Scientist: The surface this antibody Fv covers is mostly helical, with adjoining loops and a short strand. It belongs to chromosome 19 open reading frame 12 from Otolemur garnettii.

The target sequence is MPLMVGDMMKLLCSVSEGRKMQAAVKHSGRAALVTGAVAFVGGLVGGPPGIAVGGAVGGLLGAWMTSGQFKPVPQILMELPPSEQQKLFNEAAAIVSNLDWTDAVQLTALVMGSEALQQQLLAMLTDYVTKELRAEVRYDD

The starting Fv is VH: QVQLVQSGAEVKKPGASVKVSCKAFGYTFTNDAIHWVRQAPGQGLEWVGWIDFINGLTKYAQKFQGRVTMTRDTSISTAYMELSRLRSDDTAVYYCARQSDDTRYYYFDVWGQGTMVTVSS VL: DIQMTQSPSSVSASVGDRVTIACRASQDISNSLNWYQQRPGKAPQLLIYAASNLQSGVPSRFSGSGSGTDFTLTINSLQPEDFATYYCQQSRYPPWTFGGGTKLEIK

Predicted complex (target, then binder):
Amino acid sequence: MPLMVGDMMKLLCSVSEGRKMQAAVKHSGRAALVTGAVAFVGGLVGGPPGIAVGGAVGGLLGAWMTSGQFKPVPQILMELPPSEQQKLFNEAAAIVSNLDWTDAVQLTALVMGSEALQQQLLAMLTDYVTKELRAEVRYDD
Amino acid sequence: QVQLVQSGAEVKKPGASVKVSCKAFGYTFTNDAIHWVRQAPGQGLEWVGWIDFINGLTKYAQKFQGRVTMTRDTSISTAYMELSRLRSDDTAVYYCARQSDDTRYYYFDVWGQGTMVTVSS
Amino acid sequence: DIQMTQSPSSVSASVGDRVTIACRASQDISNSLNWYQQRPGKAPQLLIYAASNLQSGVPSRFSGSGSGTDFTLTINSLQPEDFATYYCQQSRYPPWTFGGGTKLEIK
Repeated sequence: MPLMVGDMMKLLCSVSEGRKMQAAVKHSGRAALVTGAVAFVGGLVGGPPGIAVGGAVGGLLGAWMTSGQFKPVPQILMELPPSEQQKLFNEAAAIVSNLDWTDAVQLTALVMGSEALQQQLLAMLTDYVTKELRAEVRYDD
Repeated sequence: QVQLVQSGAEVKKPGASVKVSCKAFGYTFTNDAIHWVRQAPGQGLEWVGWIDFINGLTKYAQKFQGRVTMTRDTSISTAYMELSRLRSDDTAVYYCARQSDDTRYYYFDVWGQGTMVTVSS
Repeated sequence: DIQMTQSPSSVSASVGDRVTIACRASQDISNSLNWYQQRPGKAPQLLIYAASNLQSGVPSRFSGSGSGTDFTLTINSLQPEDFATYYCQQSRYPPWTFGGGTKLEIK
């Protein structure tokens, strides 16, 4: 049975929540003004292609991106546009491929029962957040 | 200090099986994965697979599917790798290595000393 | 599978030299690249993780750089104990593959 993107996002939310993972897009003074404007137009000019154009979801994400404030990663993940969620799905799927599961419930049980597997997924997610979203990550564990 | 100690060298004939052990000292295998990596003489490193020590979940490199079995005994802090239907090109040093517990990154931070497995007719 | 290509396959150098070793991934692995040192007859030991972070106890003459597909290990002012084989390893996508190794020999 194929895994749906929404199932994977819930799984990543569960893993990131377990580590109280938070992220913030930080800007310097003058660079913050320029970078913030470019980030809002970023789907048009220089940011990740799906983020600035995400409609209502993009609006909430855009507010976070210009705020300089830490936000829980589970909330960020659910606000990502579908194209970014698909990207995360593909990367996470590579990590869990060839494991013995038949549906999302079983996969979730396997992942949440394995701290080693959770760490592999967290490393991927940390890389996504820092490189693709250009955010600083912290953990409150 | 954390240490992984492996079983001694083995000499086997083609078609046989070998089981290599990896015992942990200085910590308990409570939340770690153990990876197995091999190195043929004069060659580089090749990942074989990993086992989650807590629940026994395994993932093997496709090349070894059907021939490798990884197990563990939590009561004696020991992981095992068994390779069956041995061929001469399975001659290698087999290492166990611990997956890091770093929240952000993972790498192999502690390695066993290696177990030489020689397959010859 | 991600192919990891190291160059050169071997290098001869003298104590005090500066050496660079390259590692290239067949696709973008961000900074998920580790470097291991293996002395003859010994197990590999972690040197650098996540492209540029030195493992505890590793001398500062070692440094790593790179992101994406191209990575470099640099050893400044070689010491006698540095003559070994060096492996890169990607940790982004399973299976976690290693480079072919670079043997650093005394000239």

How do they meet?

Colleague: With each chain numbered sequentially, the heavy chain covers target G113 to Q120 and reaches target Y139, while the light chain faces target E91, D127 and K131. Structures are computed rather than measured, as is every verdict on whether a change strengthens, weakens or maintains binding.

Scientist: What happens with heavy N55S, light R92K and light P94L?

Colleague: Heavy N55 hydrogen-bonds to the target G113 backbone, light R92 forms salt bridges with target E91 and D127, and light P94 rests against target A94 and I95. The modelled interface deteriorates sharply from the start, and no reliable pose emerges. Lysine keeps the charge but may not span both acids as arginine does.

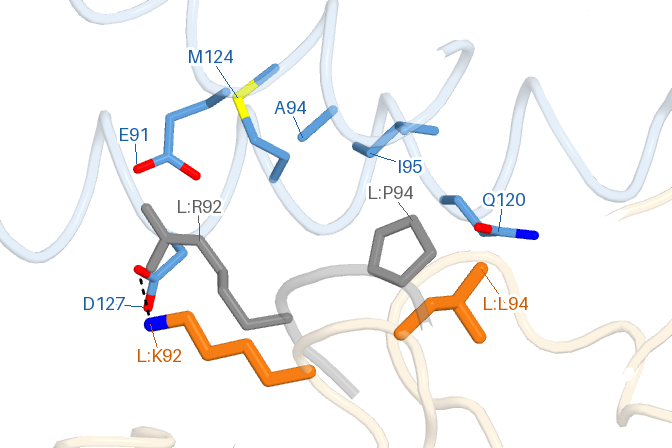
Light R92K and P94L near target E91, A94, I95 and D127, with old side chains gray, new ones orange and target residues blue. The close-ups each come from a single predicted structure, whose polar contacts are dashed; the description keeps to bonds found in a majority of the models.

Scientist: And heavy K59T, R104Y and Y106H?

Colleague: Heavy K59 hydrogen-bonds to the target backbone at I95 and S97. Heavy R104 lies against target T126 and Y139 and bonds to the target V137 backbone, while heavy Y106 contacts target Q119 and Q120. This mutant greatly underperforms the start in silico. Its placement is uncertain, but threonine is probably too short for lysine's backbone bonds.

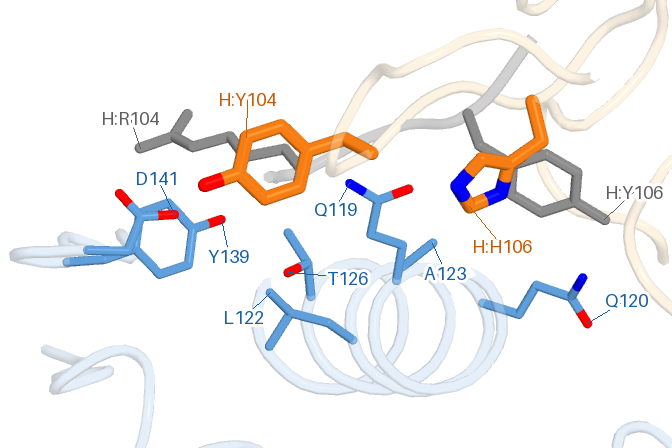
Heavy R104Y and Y106H beside target Q119, Q120, T126 and Y139.

Scientist: How about heavy R104K and Y106G with light S30Y?

Colleague: Those heavy positions again face target Y139 and Q120, and light S30 hydrogen-bonds to target D127. The combination is predicted to destabilize the complex severely, so the start remains the current lead. Without a dependable pose, I can only suggest that glycine leaves a gap or tyrosine crowds serine's site.

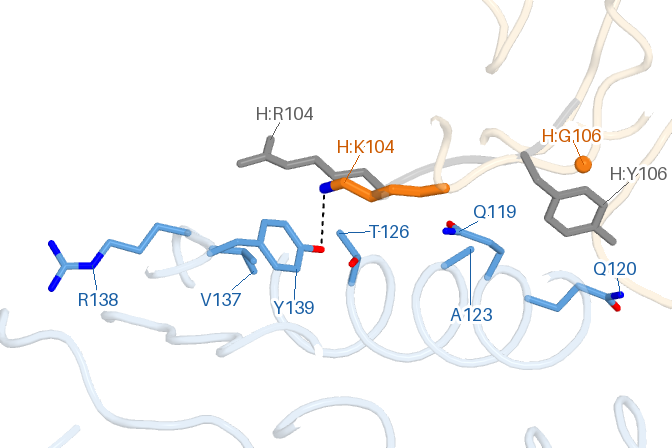
Heavy R104K and Y106G with target Q119, Q120, V137 and Y139.

Scientist: What about heavy N31F, D101P and Y106L?

Colleague: Heavy N31 sits against target E115, heavy D101 grazes target Q119, and heavy Y106 covers target Q119 and Q120. The modelled interface improves, making this the current lead. Heavy F31 and P101 keep their predecessors' contacts, heavy L106 only brushes target Q119, Q120 and A123, and heavy Q99 gains packing against target Q119. Proline may stiffen heavy CDR3 helpfully, but the contacts single out no one change.

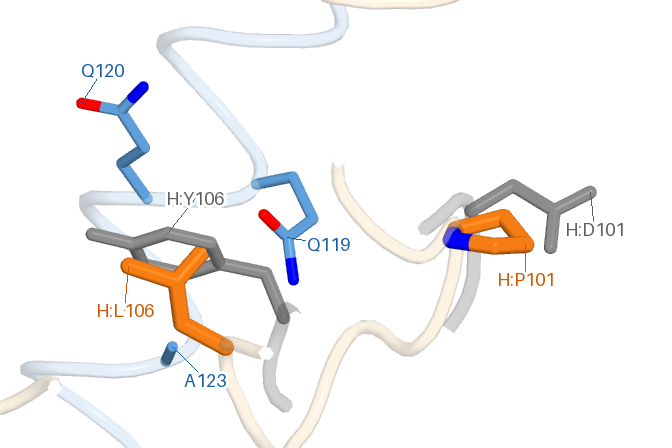
Heavy Y106L and D101P near target Q119, Q120 and A123.

Scientist: From there, what do heavy F31N, D52Y and L106A do?

Colleague: Heavy F31 contacts target E115, heavy D52 hydrogen-bonds to target S114, and heavy L106 skims the target helix around Q120. In silico, the mutant underperforms the current lead by a wide margin and has no trustworthy pose. A bulky tyrosine may not fit where aspartate makes its hydrogen bond.

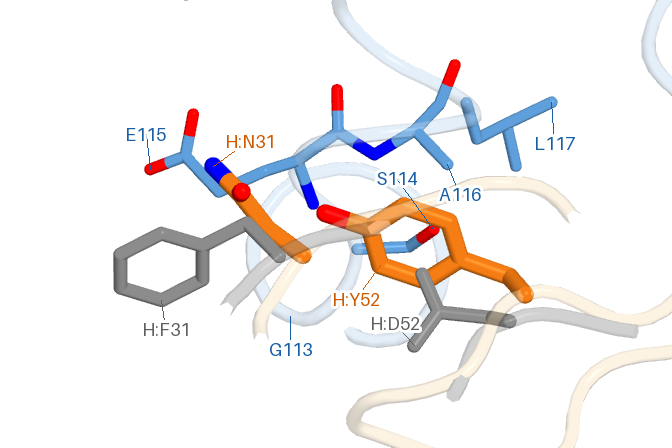
Heavy D52Y and F31N, overlaid on the earlier pose, near target S114 and E115.

Scientist: Suppose we take heavy Q99M with light S30D and R92H?

Colleague: Heavy Q99 hydrogen-bonds to target Q119, Q120 and the A116 backbone. Light S30 and R92 share target D127, and the arginine also pairs with target E91. These changes are predicted to destabilize the complex greatly, leaving the new contacts unresolved. Methionine cannot reproduce glutamine's hydrogen bonds, and the added aspartate probably repels target D127.

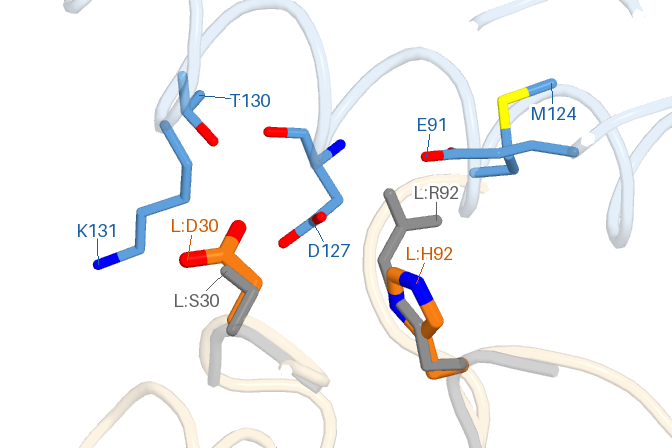
Light R92H and S30D, overlaid on the earlier pose, near target E91, D127 and K131.

Scientist: And heavy N55L with light S30N and N31Q?

Colleague: Heavy N55 bonds to the target G113 backbone, and light S30 to target D127, which light N31 just grazes. Here the modelled interface deteriorates badly. The pose is unclear, though leucine's inability to donate a side-chain hydrogen bond may contribute.

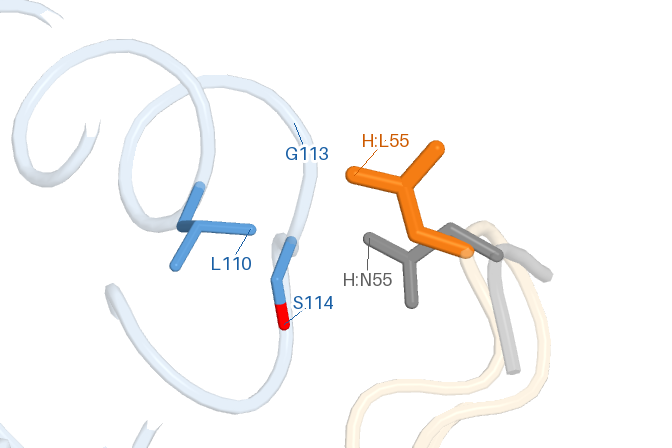
Heavy N55L, overlaid on the earlier pose, beside target L110, G113 and S114.

Scientist: How does heavy R104K fare alongside light S30E and R92G?

Colleague: In the current lead, heavy R104 leans on target Y139, light S30 bonds to target D127, and light R92 bridges target E91 and D127. The mutant underperforms drastically in silico and cannot be placed reliably. Removing a positive charge and adding a negative one likely suits this acidic patch poorly.

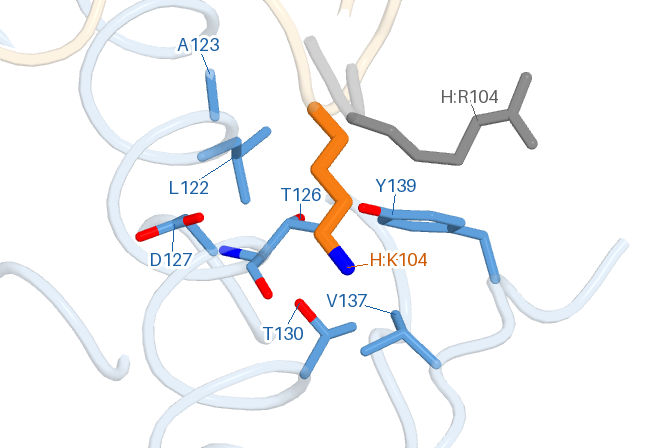
Heavy R104K, overlaid on the earlier pose, near target T126, V137 and Y139.

Scientist: What of heavy W50L with light N31S and S32T?

Colleague: Heavy W50 lies against target L117 and Q120, while both light residues make only glancing contact with target D127. The set is predicted to destabilize the complex substantially. No firm pose results, but leucine plausibly covers too little of the surface under tryptophan's broad ring.

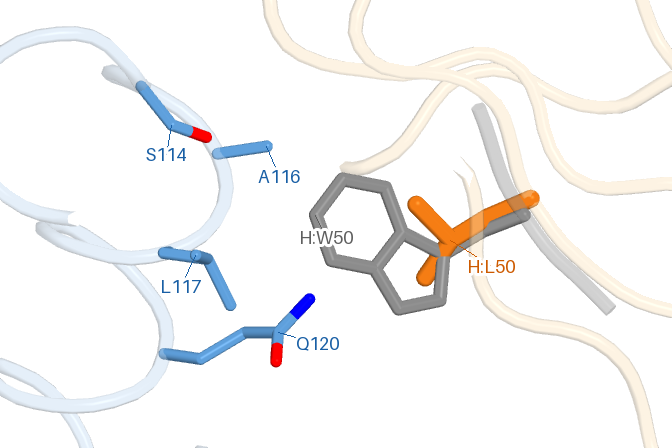
Heavy W50L beside target L117 and Q120.

Scientist: And heavy T103N and L106Y with light S30R?

Colleague: Heavy T103 contacts target L122 and Y139, heavy L106 lightly touches target Q119, Q120 and A123, and light S30 bonds to target D127. The modelled interface deteriorates steeply, with no credible pose. Arginine could in principle pair with target D127, so its size may be the trouble, though either heavy change could also be responsible.

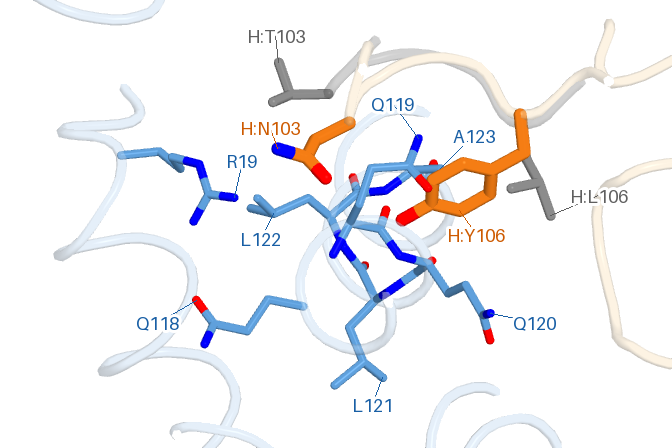
Heavy T103N and L106Y, overlaid on the earlier pose, near target R19, Q120 and L122.

Scientist: What comes of heavy F31N and T103D with light W96P?

Colleague: Heavy F31 rests on target E115, heavy T103 on target L122 and Y139, and light W96 on target Q120. This mutant far outperforms the current lead in silico and replaces it.

Heavy D103 keeps threonine's packing, adding a salt bridge to target R19 and a backbone-to-backbone hydrogen bond with target A123. Heavy N31 still meets target E115, and heavy L106 settles against target Q120 and A123. Meanwhile, light P96 has no lasting target contact, and heavy Q99 and D102 lose their hydrogen bonds to target Q119. The new charge pair, unavailable to threonine or asparagine, is a likely reason for the gain, although no mutant isolates it.

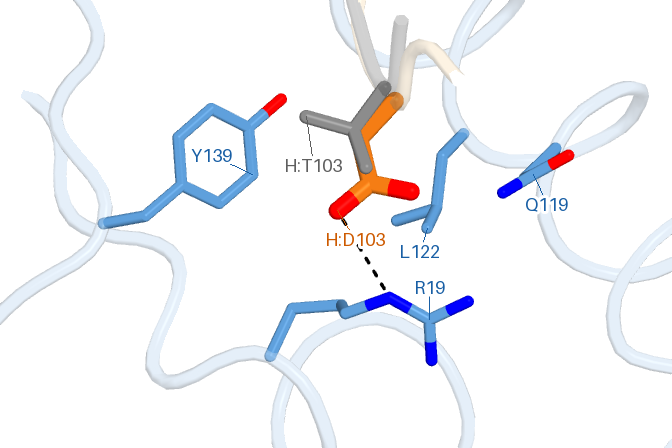
Heavy T103D with target R19, Q119, L122 and Y139.

Scientist: On that background, what about heavy A33G and D52Y with light S30Y?

Colleague: Heavy A33 brushes target A116, while heavy D52 and light S30 hydrogen-bond to target S114 and D127, respectively. Together the changes are predicted to destabilize the complex strongly. The geometry is uncertain, but both tyrosines may crowd sites suited to small polar groups.

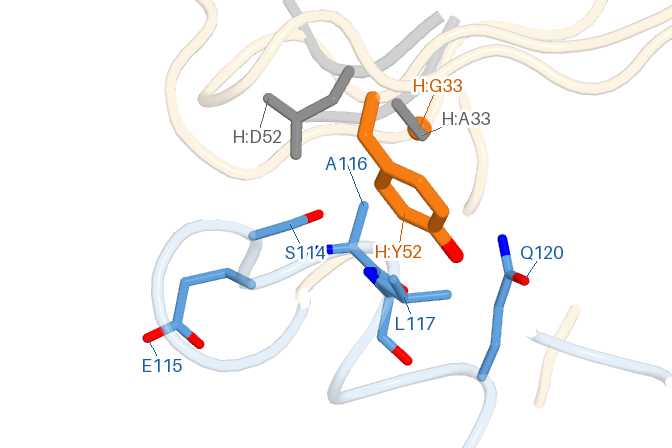
Heavy D52Y and A33G, overlaid on the earlier pose, near target S114 and A116.

Scientist: And heavy N31S and D102T with light P94R?

Colleague: Heavy N31 contacts target E115, heavy D102 scarcely reaches target Q119, and light P94 nestles against target A94 and I95. The modelled interface deteriorates greatly, and no convincing pose remains. As with leucine earlier, arginine may sacrifice the compact fit and loop shape that proline provides.

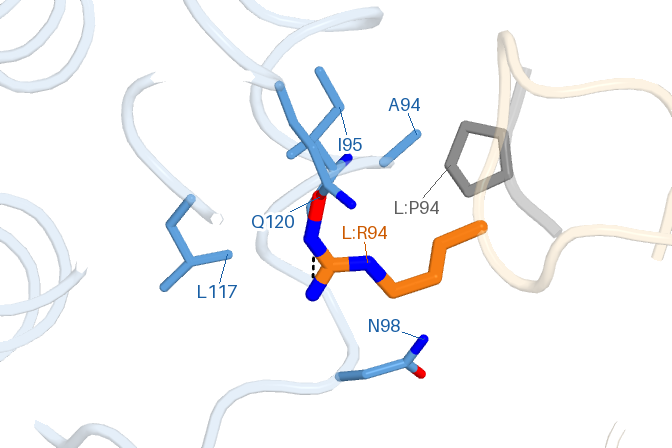
Light P94R beside target A94, I95 and N98.

Scientist: How do heavy D32A and L106Y do with light R92Y?

Colleague: Heavy D32 grazes target A116, heavy L106 sits against target Q120 and A123, and light R92 pairs with target E91 and D127. In silico this mutant severely underperforms the current lead. Its contacts cannot be assigned, but losing both salt bridges is a plausible cause.

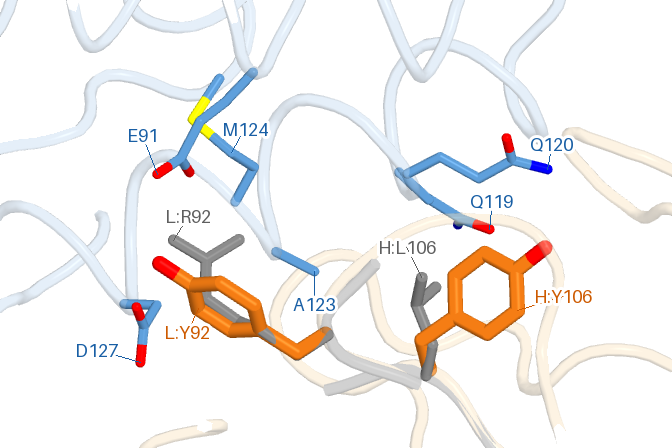
Light R92Y and heavy L106Y, overlaid on the earlier pose, near target E91, Q120, A123 and D127.

Scientist: Which design ranks highest overall?

Colleague: The one that differs from the start by heavy D101P, T103D and Y106L and light W96P, with heavy position 31 back to asparagine. It far outperforms the start in silico, and its interface is predicted with confidence.

Its sequence is VH: QVQLVQSGAEVKKPGASVKVSCKAFGYTFTNDAIHWVRQAPGQGLEWVGWIDFINGLTKYAQKFQGRVTMTRDTSISTAYMELSRLRSDDTAVYYCARQSPDDRYLYFDVWGQGTMVTVSS VL: DIQMTQSPSSVSASVGDRVTIACRASQDISNSLNWYQQRPGKAPQLLIYAASNLQSGVPSRFSGSGSGTDFTLTINSLQPEDFATYYCQQSRYPPPTFGGGTKLEIK

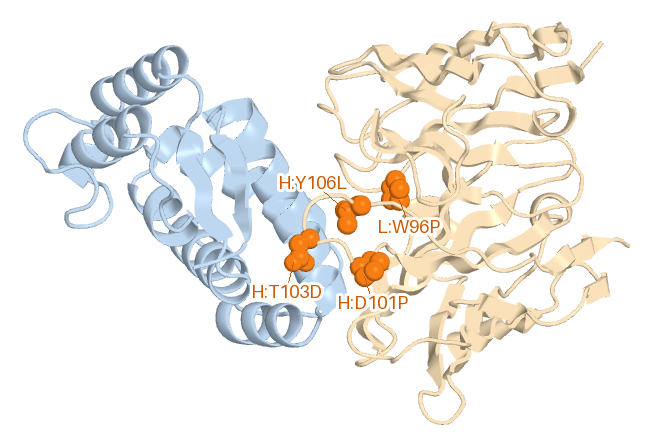
The whole final complex, with the target pale blue, the binder pale orange and side chains that differ from the start as orange spheres.

Scientist: So what does this target want from a binder?

Colleague: The predictions favor complementary charges: aspartate at heavy 103 for target R19, arginine at light 92 for target E91 and D127, and aspartate at light 28 for target K131. They favor hydrogen bonds from small polar side chains at heavy 52, heavy 55 and light 30, and from the longer heavy K59, Q99 and R104. Packing comes from the broad ring of heavy W50, leucines at heavy 57 and 106, and compact light P94.

They disfavor bulk at heavy 52, larger or charged residues at light 30, and replacing light R92 or P94. Because the changes came in groups, and light 28 and heavy 57 never varied, each preference remains an inference.